# Nanobody design against a DUF1858 domain-containing protein from Planctomycetota

Target sequence: MPVLDLQPHTTVRDVLTIHPETFGVFESHGMCDSCKTAPPPVPLHVFSVKHAVDLPTLIAELQAAMQDESPD

Starting nanobody, numbered sequentially along the chain: QVQLQESGGGLVQAGGSLKLSCTASGLTLSDYLLGWFRQIARKKREFVASISPSSGKTNYLDSVKGRFIISRDDAKNTLYLQMNSLKPEDTAVYYCAALDVSGGGYTVFGKPYWGQGTQVTVSS

Backbone model:
């Protein structure tokens, strides 16, 4: 699966379905542990407001967490 | 030329402590969202901790919260990760990253800058 451009309308479910390794980022910002197996269809911009994390910070953390093995 | 270089990794017994450093050249760390990530063999890279550029607000992976402390020294242009109460599960290559968050809600303009990684091995 390619694609890496996270947008404000991308949902938590979309991200976790493709990149389950990003769960730690969402959990660090207060997403419940049970949401790991049932990710909500909440847009990232909505998640950011609900959990008081600025959207650029959230996207940057998620983008970095989606890296494969080596950054090179 | 931008370079990030990690140091301070090594072998330590469970319950021990290590302090990782990440020194930057070619960029000013205080302008970036700074992060530590780790990669366990044959697994994808995992978020560990971040510190915001202006406010210094910190964020941590739940499993390291209370054990790890991210900090920075702007005068030395260096990022730190103090790792206490280490567990075998913390064994990984640790990477520092500088993340551009100035783009108004998107990271498409700024790809992360990464270091080369430093190995941390925690034995039982």
């Amino acid at each position: 699966m390619p694609v890496l451009d996270l947008q404000p309308h991308t949902t938590v479910r979309d991200v976790l379905t493709i990149h389950p390794e990003t769960f730690g980022v969402f959990e660090s910002h207060g997403m419940c542990d049970s949401c790991k197996t049932a990710p909500p269809p909440v847009p990232l911009h909505v998640f950011s407001v609900k959990h008081a994390v600025d959207l650029p910070t959230l996207i940057a953390e998620l983008q970095a967490a989606m890296q494969d093995e080596s950054p090179d | 030329q931008v370079q990030l270089q990690e140091s301070g990794g090594g072998l330590v017994q469970a319950g021990g402590s290590l302090k990782l450093s990440c020194t930057a050249s070619g960029l000013t760390l205080s302008d970036y969202l700074l992060g530590w990530f780790r990669q366990i063999a044959r697994k994808k890279r995992e978020f560990v901790a971040s510190i915001s550029p202006s406010s210094g607000k910190t964020n941590y992976l739940d499993s390291v919260k209370g054990r790890f402390i991210i900090s920075r020294d702007d005068a030395k242009n260096t990022l730190y990760l103090q790792m206490n109460s280490l567990k075998p599960e913390d064994t990984a290559v640790y990477y520092c990253a500088a993340l551009d968050v100035s783009g108004g809600g998107y990271t498409v303009f700024g790809k992360p800058y990464w270091g080369q990684g430093t190995q941390v091995t925690v034995s039982s």

Every structure described here, and every gain, loss or lack of change in binding, was computed rather than measured.

## Trial 1: Position 59

The first change put leucine in place of Asn59, a CDR2 residue of the binder that hydrogen-bonded to and packed against the target's Ser28 and His29. The modelled interaction became far weaker than in the starting design, which remained the incumbent. The variant could not be placed on the target with confidence. Leucine is close to asparagine in size but has no polar side-chain atoms, so the lost hydrogen bonds were a likely cause.

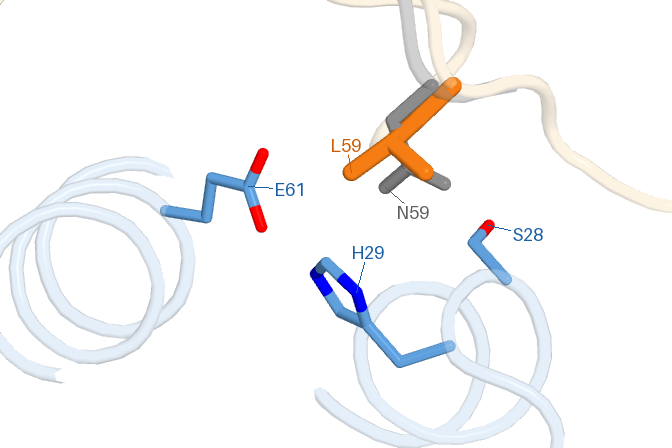
Leucine in place of binder Asn59 near target Ser28, His29 and Glu61, with the old side chain gray, the new one orange and the target's residues blue. These views use one predicted model apiece and draw its polar contacts as dashes; some don't hold up in repeat predictions, and the text doesn't count them.

## Trial 2: Position 59

Methionine was tried in place of Asn59, again replacing the amide that bonded to target Ser28 and His29. This also weakened the modelled interaction greatly and was dropped. No reliable pose emerged. Flexibility apparently did not compensate for putting a nonpolar side chain against polar partners.

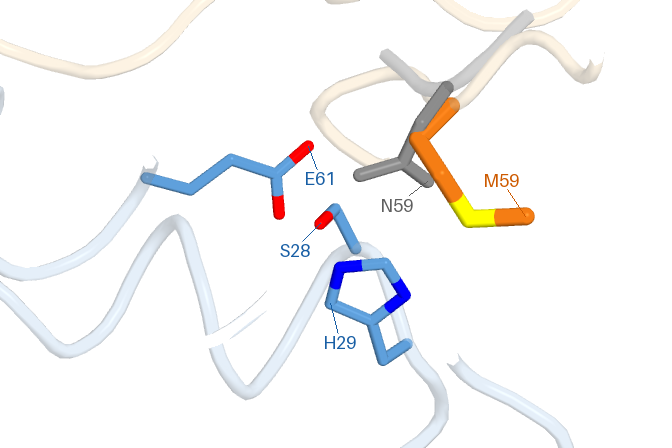
Methionine in place of binder Asn59, with target Ser28, His29 and Glu61.

## Trial 3: Positions 50 and 104

This trial combined alanine in place of Ser50 in CDR2 with tyrosine in place of Gly104 in CDR3. The serine had hydrogen-bonded to target Glu61, while the glycine had only grazed target Pro56. The modelled interaction grew stronger, and the variant became the incumbent.

Ala50 kept only marginal contact with Glu61, which gained a hydrogen bond from binder Asn59, and Tyr104 made no consistent target contact. Binder Lys44 lost its salt bridge to target Asp68, and binder Trp114 lost its packing on target Pro71. Removing the serine hydroxyl may have freed Glu61 to pair with Asn59, but the gain could not be assigned to either change alone.

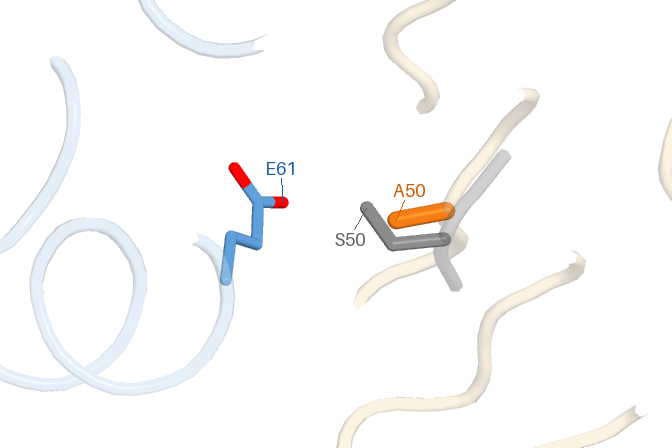
Alanine in place of binder Ser50, with target Glu61.

## Trial 4: Position 59

Histidine went in place of Asn59, which now hydrogen-bonded to target Ser28, His29 and Glu61. The result was a much weaker modelled interaction, so asparagine stayed. His59 bonded to and packed against His29 and Glu61 but lost Ser28, and the pose shifted, bringing binder Pro112 against target Gln67. Polarity alone seemed insufficient: the site probably needed a compact amide able to reach all three partners.

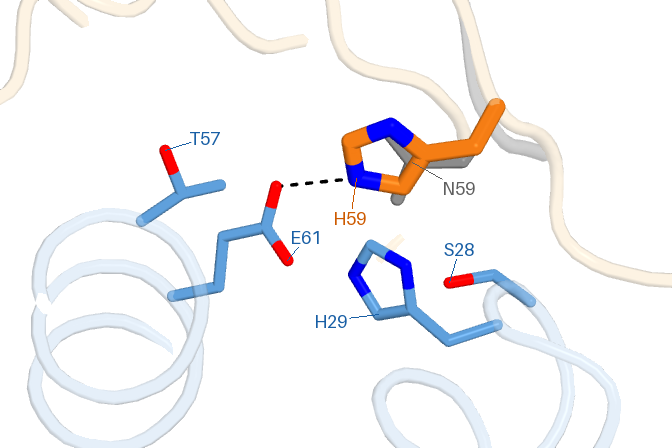
Histidine in place of binder Asn59, with target Ser28, His29, Thr57 and Glu61.

## Trial 5: Position 99

In CDR3, phenylalanine was put in place of Leu99, which packed on the target's helical Ala60 and Ala64. The modelled interaction weakened sharply, and the change was discarded. No dependable pose was found. Alanines let a partner approach a helix closely, and a rigid ring may have been too bulky for that spacing.

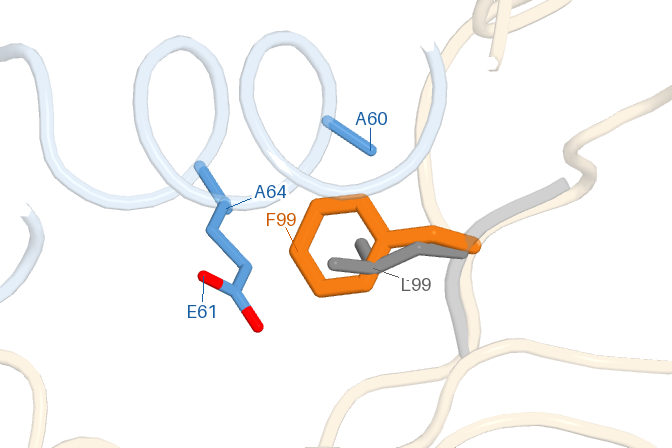
Phenylalanine in place of binder Leu99, laid onto the earlier design's pose, with target Ala60, Glu61 and Ala64.

## Trial 6: Position 99

Tyrosine in place of Leu99 brought a hydroxyl-bearing ring to the same contact with target Ala60 and Ala64. The incumbent held, as the modelled interaction was again far weaker. This variant also lacked a convincing pose, suggesting that the shared aromatic ring was the difficulty.

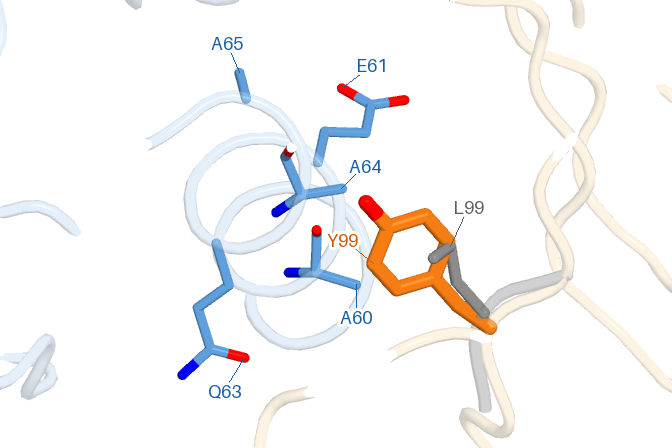
Tyrosine in place of binder Leu99, laid onto the earlier design's pose, with target Ala60, Glu61, Gln63, Ala64 and Ala65.

## Trial 7: Positions 50 and 101

Serine returned in place of Ala50, which lightly touched target Glu61, along with threonine in place of Val101, a CDR3 residue packed on target Pro56. The modelled interaction stayed about the same, and neither change was kept.

Ser50 regained its hydrogen bond to Glu61 while binder Asn59 lost its own, as though the two competed for the carboxylate. Thr101, similar to valine in shape, still packed on Pro56. The even result cast doubt on Ala50 as the sole source of the earlier gain.

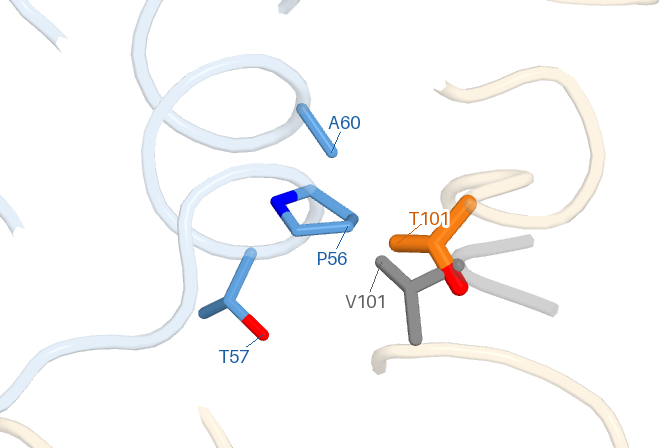
Threonine in place of binder Val101, with target Pro56, Thr57 and Ala60.

## Trial 8: Position 108

The next change was methionine in place of Val108, a CDR3 residue that packed on target Ile59, Ala60 and Gln63. It made little difference to the modelled interaction and was not adopted. Met108 had no persistent target contact, so the valine's packing appeared dispensable.

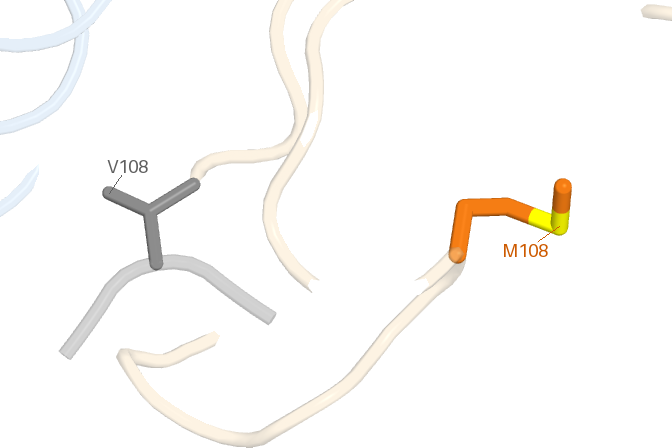
Methionine in place of binder Val108, with the old binder laid onto the new pose and no target residue near enough to draw.

## Trial 9: Positions 105 and 106

Two CDR3 neighbors changed together, with isoleucine in place of Gly105 and aspartate in place of Tyr106. The glycine had brushed target Pro56, and the tyrosine had packed on target Pro8 and Ile59. The pair weakened the modelled interaction and was set aside.

Ile105 only grazed target Pro8, and Asp106 only grazed target Gln7, while binder Phe109 gained packing on target Pro56 and Ile59. A charge near this nonpolar patch could have been costly, as could restricting the loop by replacing glycine. The trial did not separate these possibilities.

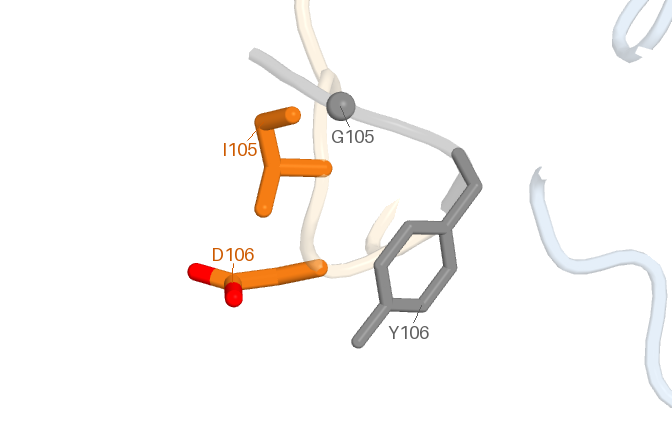
Isoleucine and aspartate in place of binder Gly105 and Tyr106, with the old binder laid onto the new pose and no target residue near enough to draw.

## Trial 10: Positions 33 and 50

Proline in place of Leu33 was paired with leucine in place of Ala50. Leu33, in CDR1, had packed on target Thr57, and Ala50 had sat just within reach of target Glu61. A large drop in the strength of the modelled interaction followed, and both changes were dropped. The pose was too uncertain to interpret. Proline may have distorted the binder's backbone, or leucine may have crowded Glu61.

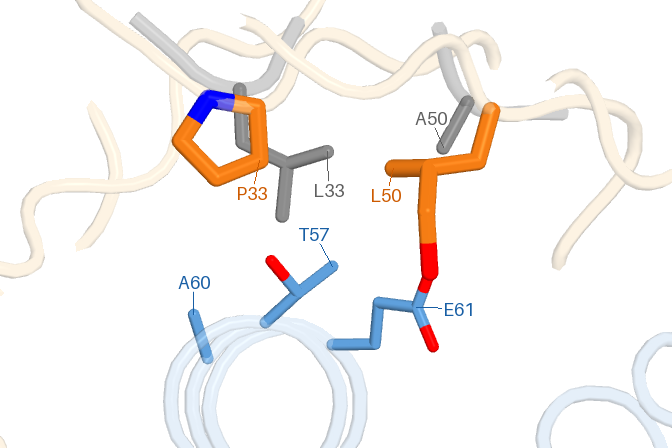
Proline and leucine in place of binder Leu33 and Ala50, with target Thr57, Ala60 and Glu61.

## Trial 11: Position 106

Valine in place of Tyr106 removed the ring that rested on target Pro8 and Ile59. The modelled interaction was essentially unchanged, and the incumbent stood. Val106 made no steady contact with the target, implying that the ring's packing contributed little.

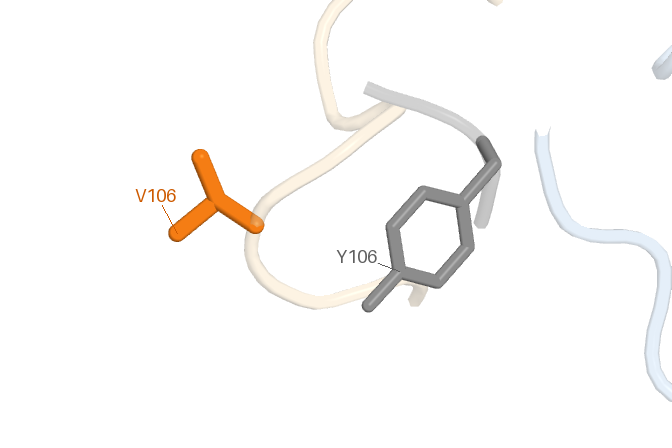
Valine in place of binder Tyr106, with the old binder laid onto the new pose and no target residue near enough to draw.

## Trial 12: Position 50

Arginine in place of Ala50 put a long, positive side chain where a methyl group had skimmed target Glu61. The modelled interaction became much weaker, so alanine was retained. The variant had no trustworthy pose. Although arginine can form a salt bridge with glutamate, there was probably too little room for it here.

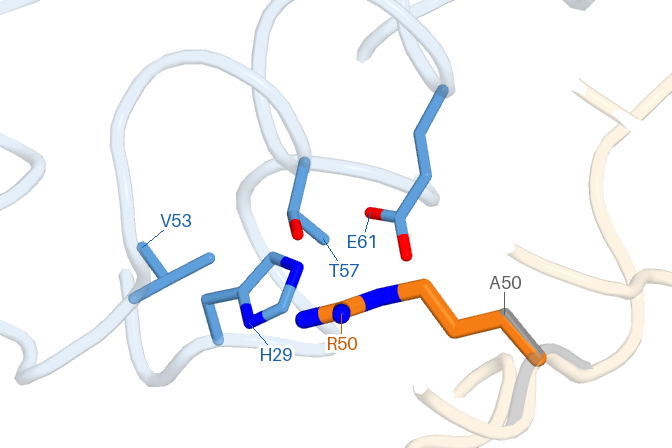
Arginine in place of binder Ala50, laid onto the earlier design's pose, with target His29, Val53, Thr57 and Glu61.

## Trial 13: Position 50

Isoleucine was then tried in place of Ala50, at the same light contact with target Glu61. It too left the modelled interaction far weaker and was discarded. Again no pose could be assigned with confidence. Since both a charged and a nonpolar larger residue had fared badly, size was the likeliest constraint.

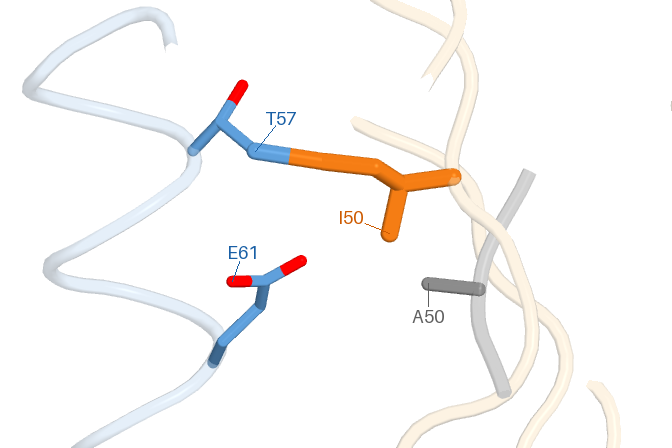
Isoleucine in place of binder Ala50, with target Thr57 and Glu61.

## Trial 14: Positions 33 and 105

This variant carried serine in place of Leu33, which packed on target Thr57, and methionine in place of Gly105, which grazed target Pro56. The strength of the modelled interaction held roughly level, and neither change went forward.

Ser33 scarcely reached Thr57, and Met105 had no lasting target contact. Binder Leu99 gained packing on target Glu61, as did binder Phe109 on target Ile59 and Gln63, which may have offset the loss. Neither the leucine at 33 nor the glycine at 105 seemed essential.

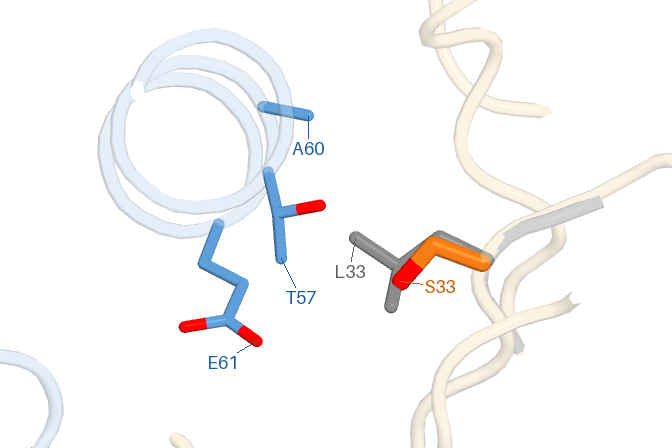
Serine in place of binder Leu33, with target Thr57, Ala60 and Glu61.

## Trial 15: Position 106

Phenylalanine in place of Tyr106 took only the hydroxyl from the residue packed on target Pro8 and Ile59. The modelled interaction was neither clearly stronger nor weaker, so tyrosine stayed. Phe106 kept Pro8 but lost Ile59, consistent with a position where the exact packing mattered little.

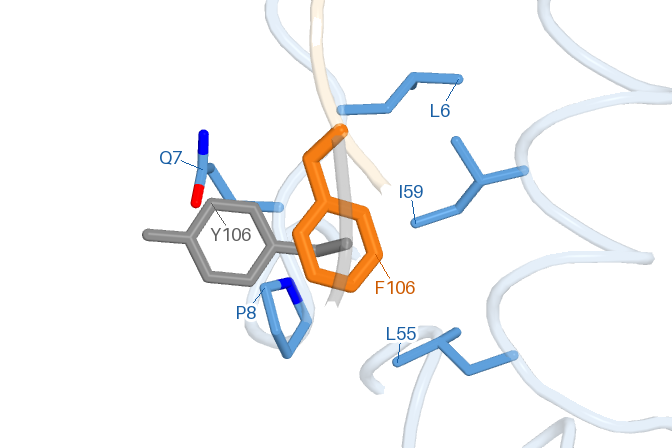
Phenylalanine in place of binder Tyr106, with the old binder laid onto the new pose and target Leu6, Gln7, Pro8, Leu55 and Ile59 shown.

## Trial 16: Positions 57 and 106

Arginine in place of Lys57 was combined with aspartate in place of Tyr106. The CDR2 lysine had hydrogen-bonded to the backbone of target Ala52, and the tyrosine had packed on target Pro8 and Ile59. The modelled interaction weakened, leaving the incumbent in place.

Arg57 lost the hydrogen bond and only brushed target His29, His51, Ala52 and Val53, while Asp106 had no stable contact. Binder Lys44 regained its salt bridge to target Asp68, and binder Phe109 packed on target Pro56. Both variants containing Asp106 had lost ground, so a negative charge near this acidic target was a plausible liability. Aspartate was never tested alone, however, and the lost backbone bond could also have mattered.

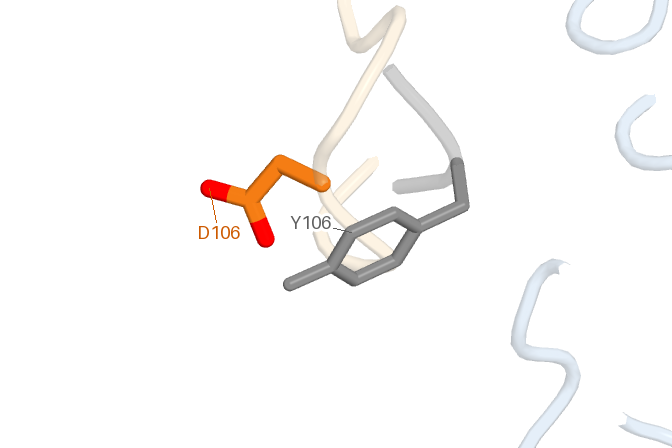
Aspartate in place of binder Tyr106, with the old binder laid onto the new pose and no target residue near enough to draw.

## Trial 17: Position 99

Methionine was put in place of Leu99, the binder residue lying against target Ala60 and Ala64. This strengthened the modelled interaction and gave a new incumbent. Met99 packed on the same two alanines, so the gain did not come from new partners. Its slim, flexible chain may have fitted the helix surface better than branched leucine or the rigid aromatic rings.

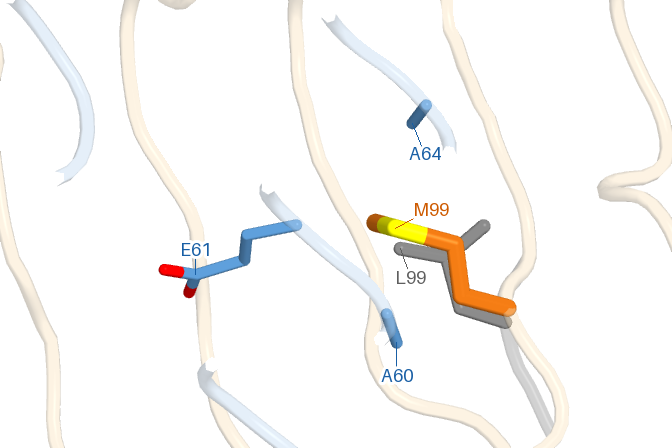
Methionine in place of binder Leu99, with target Ala60, Glu61 and Ala64.

## Trial 18: Position 29

Phenylalanine went in place of Leu29, a CDR1 residue of the binder with no regular target contact. The modelled interaction became stronger, and the change was kept. Phe29 made no steady contact either, although binder Lys44 gained packing on target Gln67. The contacts did not explain the gain, which may have come indirectly from altered packing within the nanobody.

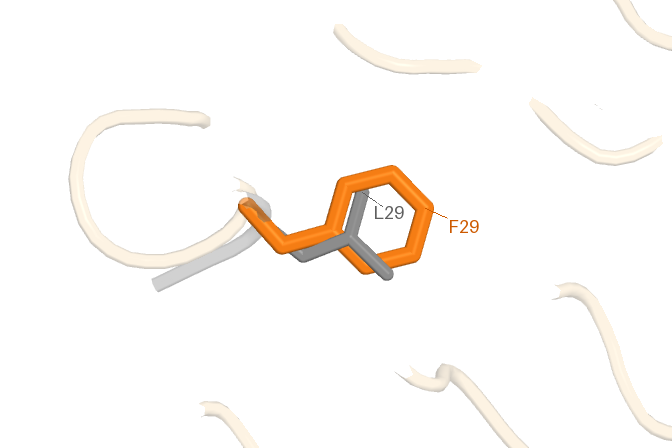
Phenylalanine in place of binder Leu29, with no target residue near enough to draw.

## The best design

The best design carried Phe29, Ala50, Met99 and Tyr104. Its modelled interaction was far stronger than that of the starting nanobody, with moderate confidence in the predicted interface. In this model Tyr104 packed on target Leu55, Pro56 and Ile59, contacts it had lacked when first introduced.

Final sequence: QVQLQESGGGLVQAGGSLKLSCTASGLTFSDYLLGWFRQIARKKREFVAAISPSSGKTNYLDSVKGRFIISRDDAKNTLYLQMNSLKPEDTAVYYCAAMDVSGYGYTVFGKPYWGQGTQVTVSS

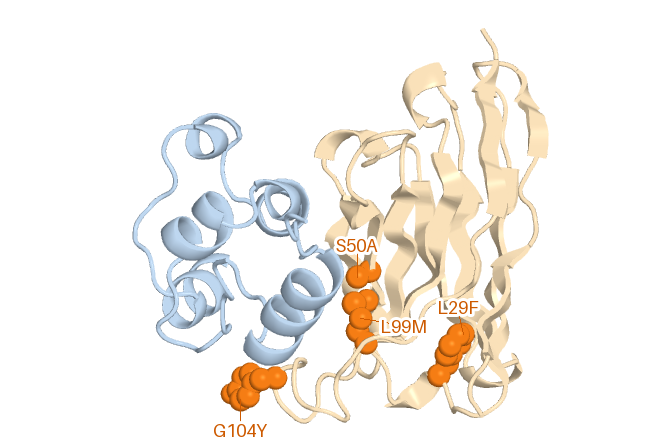
The final complex, with the target pale blue, the binder pale orange and the side chains that differ from the start as orange spheres.

## What this target wants from a binder

The predictions favored a close fit along the target helix running from Leu55 to Ala65, together with hydrogen bonds to nearby Ser28 and His29. Three binder positions were especially sensitive. Position 59 did best with asparagine, bonding to target Ser28, His29 and Glu61, and poorly with leucine, methionine or histidine. Position 50 favored a small residue beside target Glu61, either alanine or serine. Position 99 favored a flexible nonpolar chain over target Ala60 and Ala64, with methionine ahead of leucine and aromatic rings far behind.

The binder's framework also carried part of the modelled interface. Phe37 and Trp114 packed on target Ala64, Phe47 lay against target Val25, Ser28 and Glu61, Lys44 formed a salt bridge with target Glu21, and Arg45 hydrogen-bonded to the target backbone. These residues were never varied, nor was binder Asp62, which sat close to the like-charged target Glu27.

The predictions also supported keeping binder Phe29 and, less directly, Tyr104 and Lys57, while positions 101, 106 and 108 tolerated the uncharged replacements tried. They argued most clearly against replacing Asn59, adding bulk at 50 or placing a ring at 99. Proline at 33 and aspartate at 106 were also suspect, though each appeared only alongside another change.